Nanobody substitutions against a Bacillaceae LpdD-like protein

The target is an LpdD-like chaperone-like domain-containing protein from Bacillaceae, and the sequence here may be just one domain of it. Its site is mostly helical, with both hydrophobic and charged side chains.

Target sequence: MVKCEITRVGEDDLILVTGGTKPHIGAIVLCTWDGIQAHVVSHGLPHHKEEKLYIELAQLWCTTFKKNVVLTGGIHIDNATKEDIEMLVNKTWESFFLLMANNKVSIIK

The starting binder is a 113-residue nanobody: QVQLQESGGGLVQPGGSLRLSCAASGTSFLSNSVGWYRQAPGKERELVASINRDGIILYAESVEGRFTISRDNVKNTLYLQMNSLKPEDTAMYYCRDFRRSSWGQGTQVTVSS

Backbone model:
Amino acid sequence: MVKCEITRVGEDDLILVTGGTKPHIGAIVLCTWDGIQAHVVSHGLPHHKEEKLYIELAQLWCTTFKKNVVLTGGIHIDNATKEDIEMLVNKTWESFFLLMANNKVSIIK
Amino acid sequence: QVQLQESGGGLVQPGGSLRLSCAASGTSFLSNSVGWYRQAPGKERELVASINRDGIILYAESVEGRFTISRDNVKNTLYLQMNSLKPEDTAMYYCRDFRRSSWGQGTQVTVSS
Repeated sequence: MVKCEITRVGEDDLILVTGGTKPHIGAIVLCTWDGIQAHVVSHGLPHHKEEKLYIELAQLWCTTFKKNVVLTGGIHIDNATKEDIEMLVNKTWESFFLLMANNKVSIIK
Repeated sequence: QVQLQESGGGLVQPGGSLRLSCAASGTSFLSNSVGWYRQAPGKERELVASINRDGIILYAESVEGRFTISRDNVKNTLYLQMNSLKPEDTAMYYCRDFRRSSWGQGTQVTVSS
């Protein structure tokens, strides 16, 4: 239901996070690592739930791997209930943590 | 409805240890991704450690090798064992259930001589 895909752009990462019934772009986040801390720039479309979540995901990636990252995509469910939203947020984190774990294994080798 | 309660914080000297606990009611911790965050004064809240439903664990680089996340399936309790504590570990520590976007009230950890 939620999918995280990564593309390497040199030493930087591009992450596409999509879910729900109709994929679209709902937010974009750039997080850059300056050697000490992460810096965030973002833009969200009118469905701003993705923006806050996507900022958190991008910041975590950037600070964990000390890499620049662009994170974008969108999550859409028509007529979402509170429970639907909570489940999507949980599935997003589950998918993202798996992507992070796989990336950490790649770094170790 | 999930209720989260952290405990185990306190004042400790550098090099000391603390064990944080997070008790949950209203849901099974074991079926969700759960974790510990911390927030130092003037800083954003940051992930310290997480464990997913399959047992895959992530640590922040700043704590790896010193902190251990675990959970007790019988007690429905999440733990953070913190060893070799440093002044920079001083923060309010929160547990989080990612499925519900639920937070606890936090427990203060202060590391100072």

None of these binders has been made or assayed, so every structure and outcome is a computed prediction. Residues are numbered sequentially along each chain, not by an antibody scheme. Each step is compared with the template, the best design so far, which at first is the starting nanobody.

Step 1 substitutes F98N in the binder's CDR3 and is expected to reduce affinity. The phenylalanine lies against target W93 and F97, whereas the asparagine variant cannot be placed reliably. A small polar amide probably covers those rings less well in this arrangement.

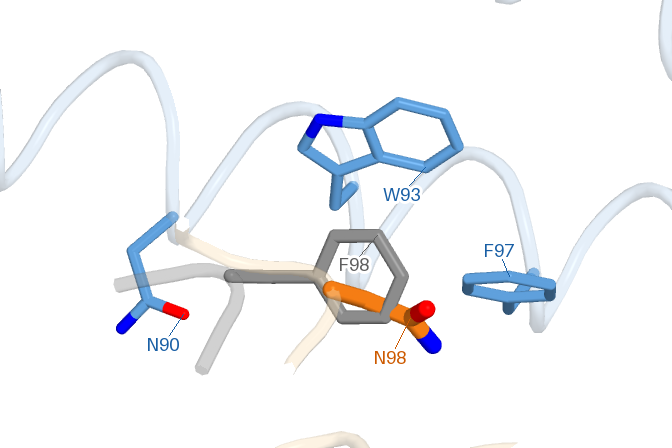
F98N near target N90, W93 and F97, with the old side chain gray, the new one orange and target residues blue. In every panel, a dashed line is a polar contact in that particular model; a bond that most other predictions lack is treated as absent in the text.

Step 2, F98L, is inferior by the score. Leucine keeps the position hydrophobic but lacks the flat ring that meets target W93 and F97, and the binding mode becomes uncertain. Hydrophobicity alone seems insufficient here in the starting design.

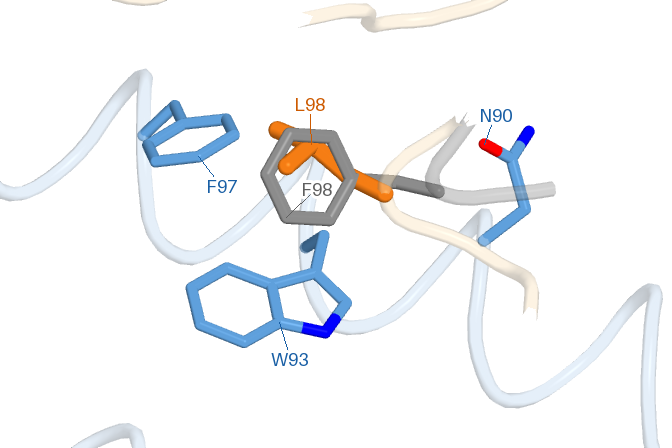
F98L laid onto the earlier design's pose, with target N90, W93 and F97.

Step 3 pairs S33Y in CDR1 with F98L, and the variant is less likely to bind, by the model. Both original residues touch target F97, and no dependable complex emerges without them. Tyrosine does not rescue F98L, though its own effect is unclear because the leucine is already unfavorable alone.

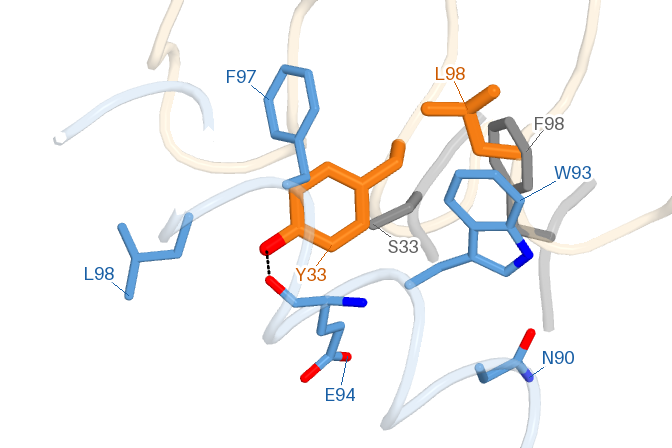
S33Y and F98L near target N90, W93, E94, F97 and L98.

In step 4, R96Q and F98S in CDR3 are expected to reduce affinity sharply. Glutamine cannot reproduce the arginine's salt bridge to target E56, and serine offers little surface to target W93 and F97. The variant's position is unresolved, and either loss could be responsible.

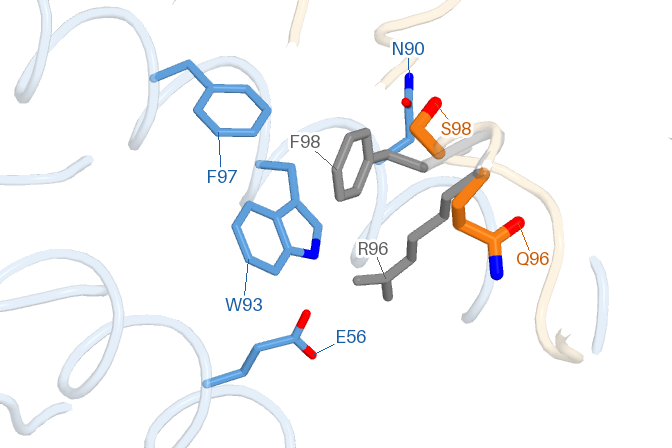
R96Q and F98S laid onto the earlier design's pose, with target E56, N90, W93 and F97.

Step 5 brings R99W and R100Y into CDR3, and the pair is inferior by the score. In the template, binder R99 rests against target N90 and binder R100 pairs with target E86. The model finds no convincing placement for the variant, perhaps because two bulky, uncharged rings suit this polar patch poorly.

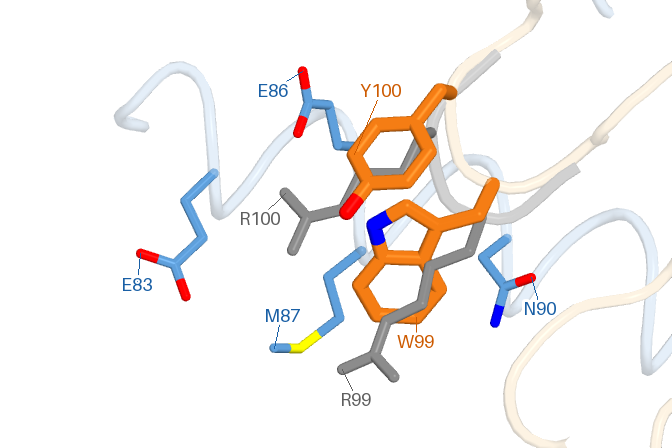
R99W and R100Y near target E83, E86, M87 and N90.

With N32D in CDR1 and F98N, step 6 is less likely to bind, by the model. Binder N32 only grazes target N90, while binder F98 supplies contact with target W93 and F97. The complex is poorly defined, as with F98N alone, so the added negative charge brings no evident rescue.

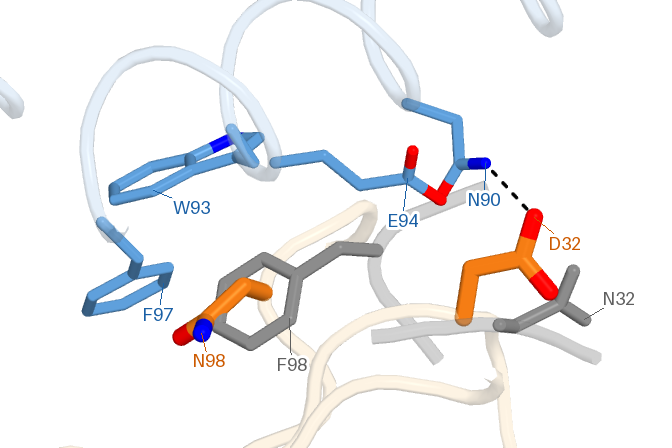
N32D and F98N near target N90, W93, E94 and F97.

Step 7 combines L58I in CDR2 with R99N in CDR3 and is expected to enhance affinity. Isoleucine keeps the leucine's contacts with target F97 and M100 and also reaches A101. Asparagine stays against target N90 and adds a hydrogen bond, a natural pairing of two amides. The nanobody shifts, however, losing the bridge from its R100 to target E86 and bringing its D54 near the like-charged target E94. The gains apparently outweigh these costs, though neither substitution can be credited separately. Both enter the template.

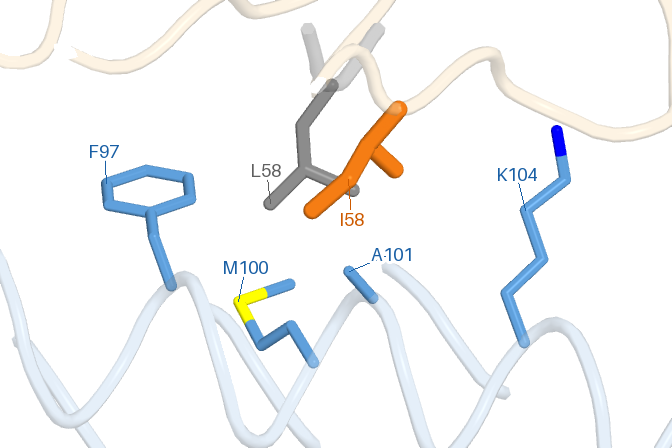
L58I beside target F97, M100, A101 and K104.

Step 8, S50R in CDR2, is far inferior by the score. The small serine sits against target F97, and with arginine there the model cannot settle on a complex. A long, charged side chain probably finds too little room beside that ring.

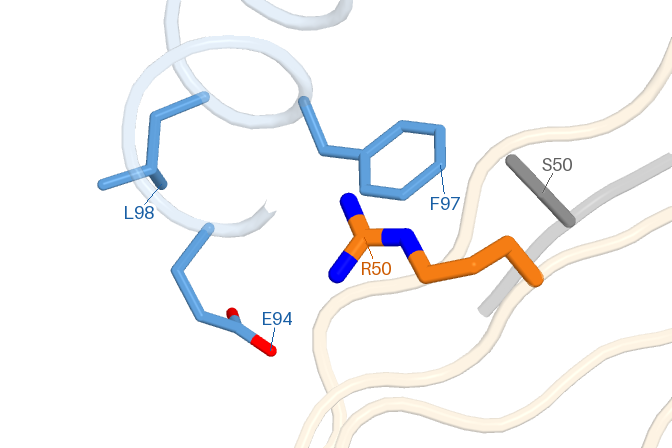
S50R near target E94, F97 and L98.

Step 9 substitutes F98N and R100K, and the variant is much more likely to bind, by the model. Binder N98 keeps the packing and backbone hydrogen bond that the phenylalanine makes with target W93, but gives up target F97. CDR2 takes up that ring through N52 and I56, while binder S33 eases away from it. Binder R53 gains a salt bridge to target E94, and binder D54 moves clear of that acid. Neither arginine nor lysine at binder position 100 holds a steady contact.

F98N is unfavorable in the starting design, so its effect appears to depend on its surroundings, whether the step 7 substitutions, R100K or both. The pair is carried into the template.

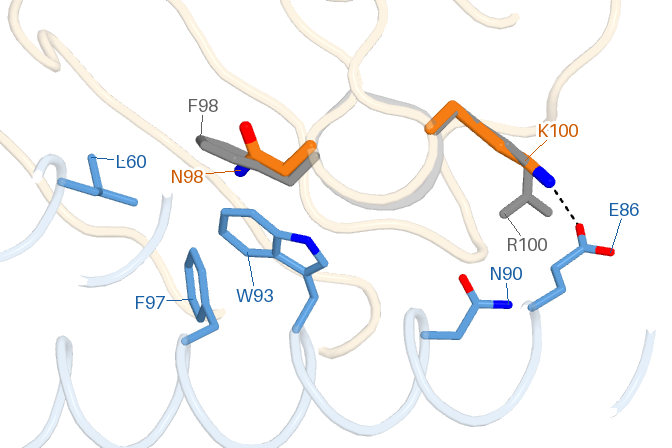
F98N and R100K with target L60, E86, N90, W93 and F97.

In step 10, R96D is expected to reduce affinity greatly. It replaces the arginine that bridges to target E56 with another acid, and the model loses confidence in the complex. Together with step 4, this lone substitution suggests that the positive charge is an anchor.

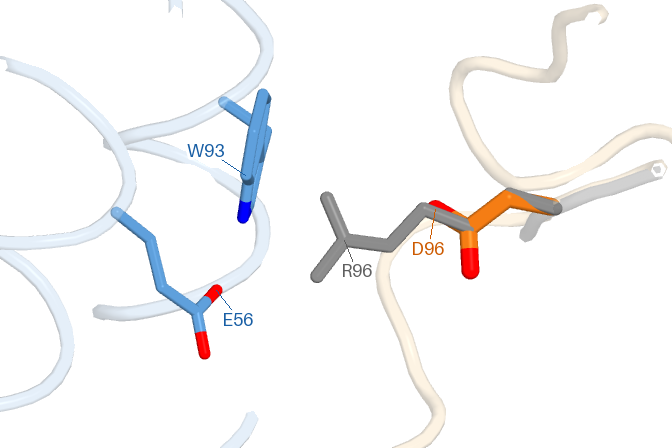
R96D laid onto the earlier design's pose, with target E56 and W93.

S50Q and N52Q, both in CDR2, make step 11 far inferior by the score. Binder S50 now only skims target F97, while binder N52 lies against it. The variant has no reliable placement. Both substitutions lengthen a side chain, so crowding is plausible, as with S50R, but their effects cannot be separated.

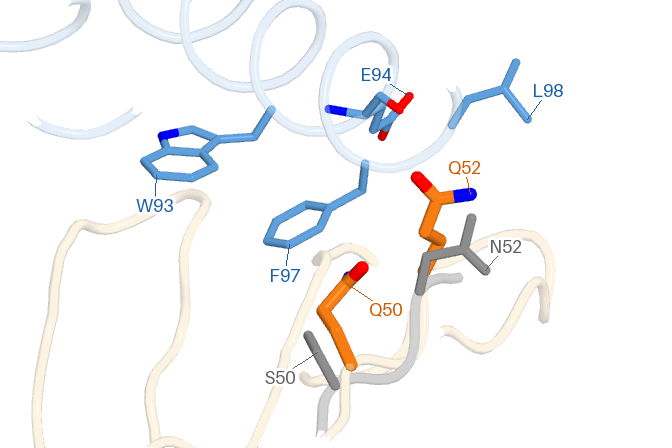
S50Q and N52Q near target W93, E94, F97 and L98.

Step 12 makes R53S and I58L in CDR2 and is much less likely to bind, by the model. Serine hardly reaches target E94, so the arginine's salt bridge is lost and binder D54 approaches that acid again. Leucine retains target F97 and M100 but trades A101 for K104. Binder N52 and I56 leave target F97 as binder S33 returns to it. Much of the step 9 arrangement is thus undone, and either substitution may contribute.

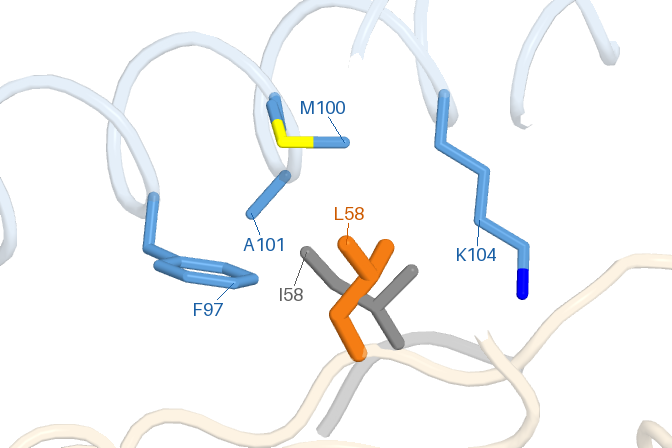
I58L beside target F97, M100, A101 and K104.

Step 13, N99R with S101G in CDR3, is expected to reduce affinity substantially. Binder N99 hydrogen-bonds to target N90 and touches W93, whereas binder S101 merely brushes target E56. How the variant would sit is uncertain. The long arginine may not fit the asparagine's place in this template, or glycine may loosen the loop.

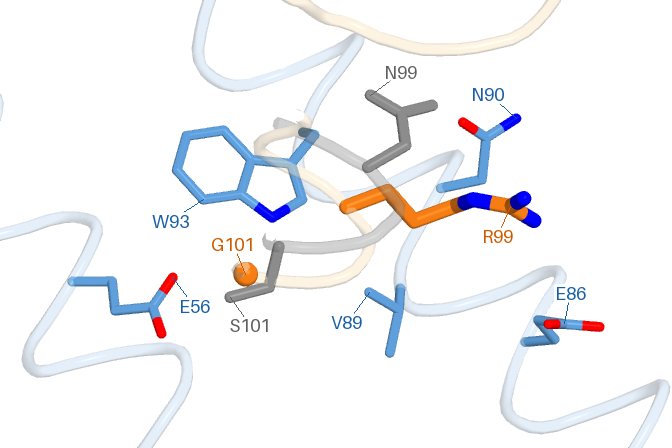
N99R and S101G near target E56, E86, V89, N90 and W93.

Step 14, S33V in CDR1, is superior by the score. Serine makes only marginal contact with target F97, but valine nestles against both W93 and F97. A compact hydrophobic side chain probably fills the space beside the two rings better than a hydroxyl does. The gain comes even though binder R53 loses its bridge to target E94 and binder D54 moves near that acid. V33 joins the template.

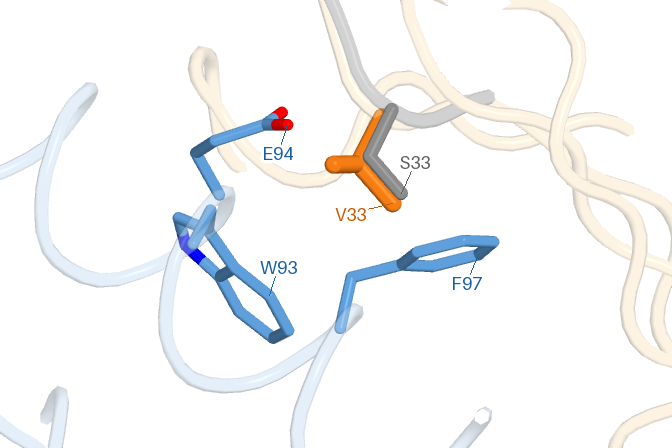
S33V beside target W93, E94 and F97.

Step 15 introduces N52Y in CDR2 and K100Y in CDR3, and is far less likely to bind, by the model. In the current template, binder N52 hydrogen-bonds to target E94 and touches F97, and binder K100 forms a salt bridge with target E86. Y52 keeps both of its predecessor's interactions and adds packing against target E94, but Y100 finds no stable partner.

Elsewhere, binder N32, S50 and I56 gain contacts with target N90, F97 and L98 respectively, and binder D54 leaves target E94. Binder Y37 loses target L60, and binder N99 loses target W93. These losses and the missing salt bridge may outweigh the gains, though neither tyrosine is tried alone.

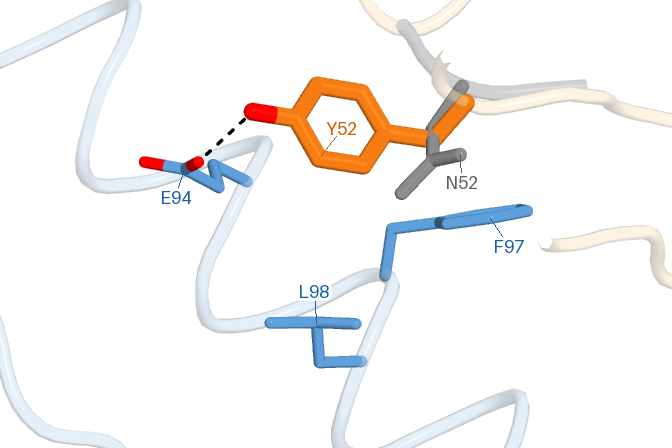
N52Y beside target E94, F97 and L98.

In step 16, V33D in CDR1 and I51L in CDR2 are expected to reduce affinity markedly, and the complex is no longer well defined. Binder I51 has little contact with target F97, while binder V33 sits against both W93 and F97. Aspartate is the likelier cause, since it would put a negative charge beside those rings and near target E94, but an effect of I51L is not excluded.

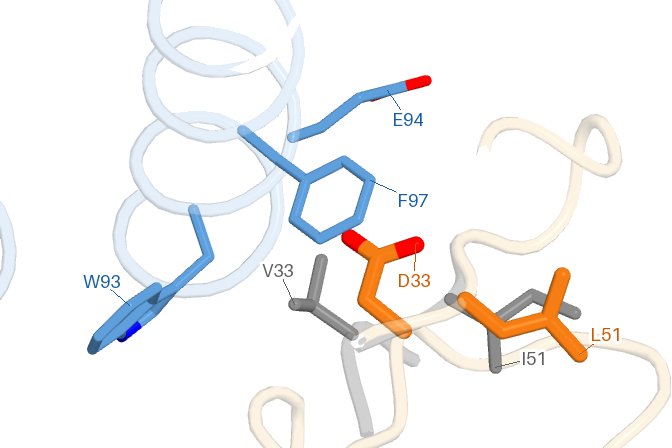
V33D and I51L near target W93, E94 and F97.

Step 17, I57K in CDR2, is inferior by the score. Both side chains only graze target F97. Binder N32 gains packing and a hydrogen bond with target E94, binder S50 meets target F97, and binder D54 moves away from target E94, while binder N99 loses target W93. These mostly favorable changes do not readily explain the result, and the template keeps I57.

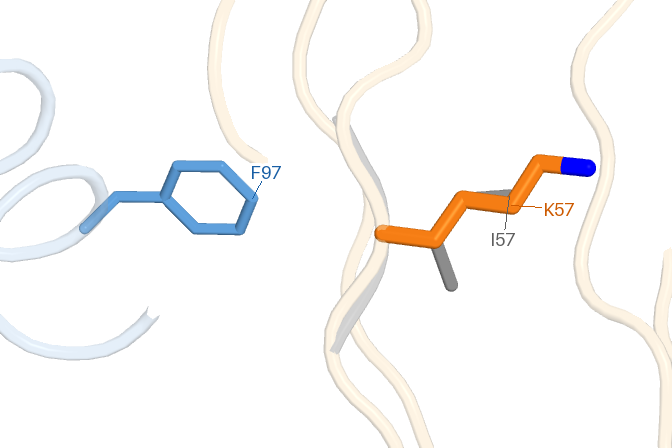
I57K near target F97.

The best design is the template from step 14, carrying S33V, L58I, F98N, R99N and R100K. It is far superior to the start by the score, and its interface is predicted with confidence.

Its sequence: QVQLQESGGGLVQPGGSLRLSCAASGTSFLSNVVGWYRQAPGKERELVASINRDGIIIYAESVEGRFTISRDNVKNTLYLQMNSLKPEDTAMYYCRDNNKSSWGQGTQVTVSS

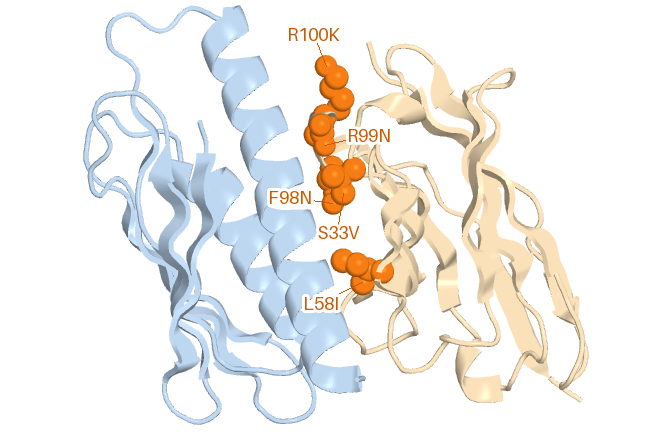
The whole final complex, with the target pale blue, the binder pale orange and side chains that differ from the start as orange spheres.

The predictions favor a binder that covers target W93 and F97 with modestly sized side chains. Binder position 33 suits a compact hydrophobe such as valine. Binder N52 and I56 also meet F97, and the branched I58 extends the cover to target M100 and A101. Asparagines at binder positions 98 and 99 lie against W93, the latter hydrogen-bonding to target N90. The advantage of N98 appears only alongside I58, N99 and K100; the starting design prefers phenylalanine.

Around this center, the predictions favor complementary charges, most clearly binder R96 opposite target E56. The best design also pairs its K100 with target E86, its E64 with target K104 and its E46 with target K66, although the last two pairs are never varied. Nor are binder Y37 and L47, which cover target L60, or binder E44, which meets target Q37 and A38.

The model argues against an acid at binder position 96, a long side chain at 50 and lysine at 57. Paired substitutions caution, less firmly, against aspartate at 33, tyrosine at 100 and combining S53 with L58. Binder D54 remains near the like-charged target E94, but relieving that contact does not guarantee a predicted gain.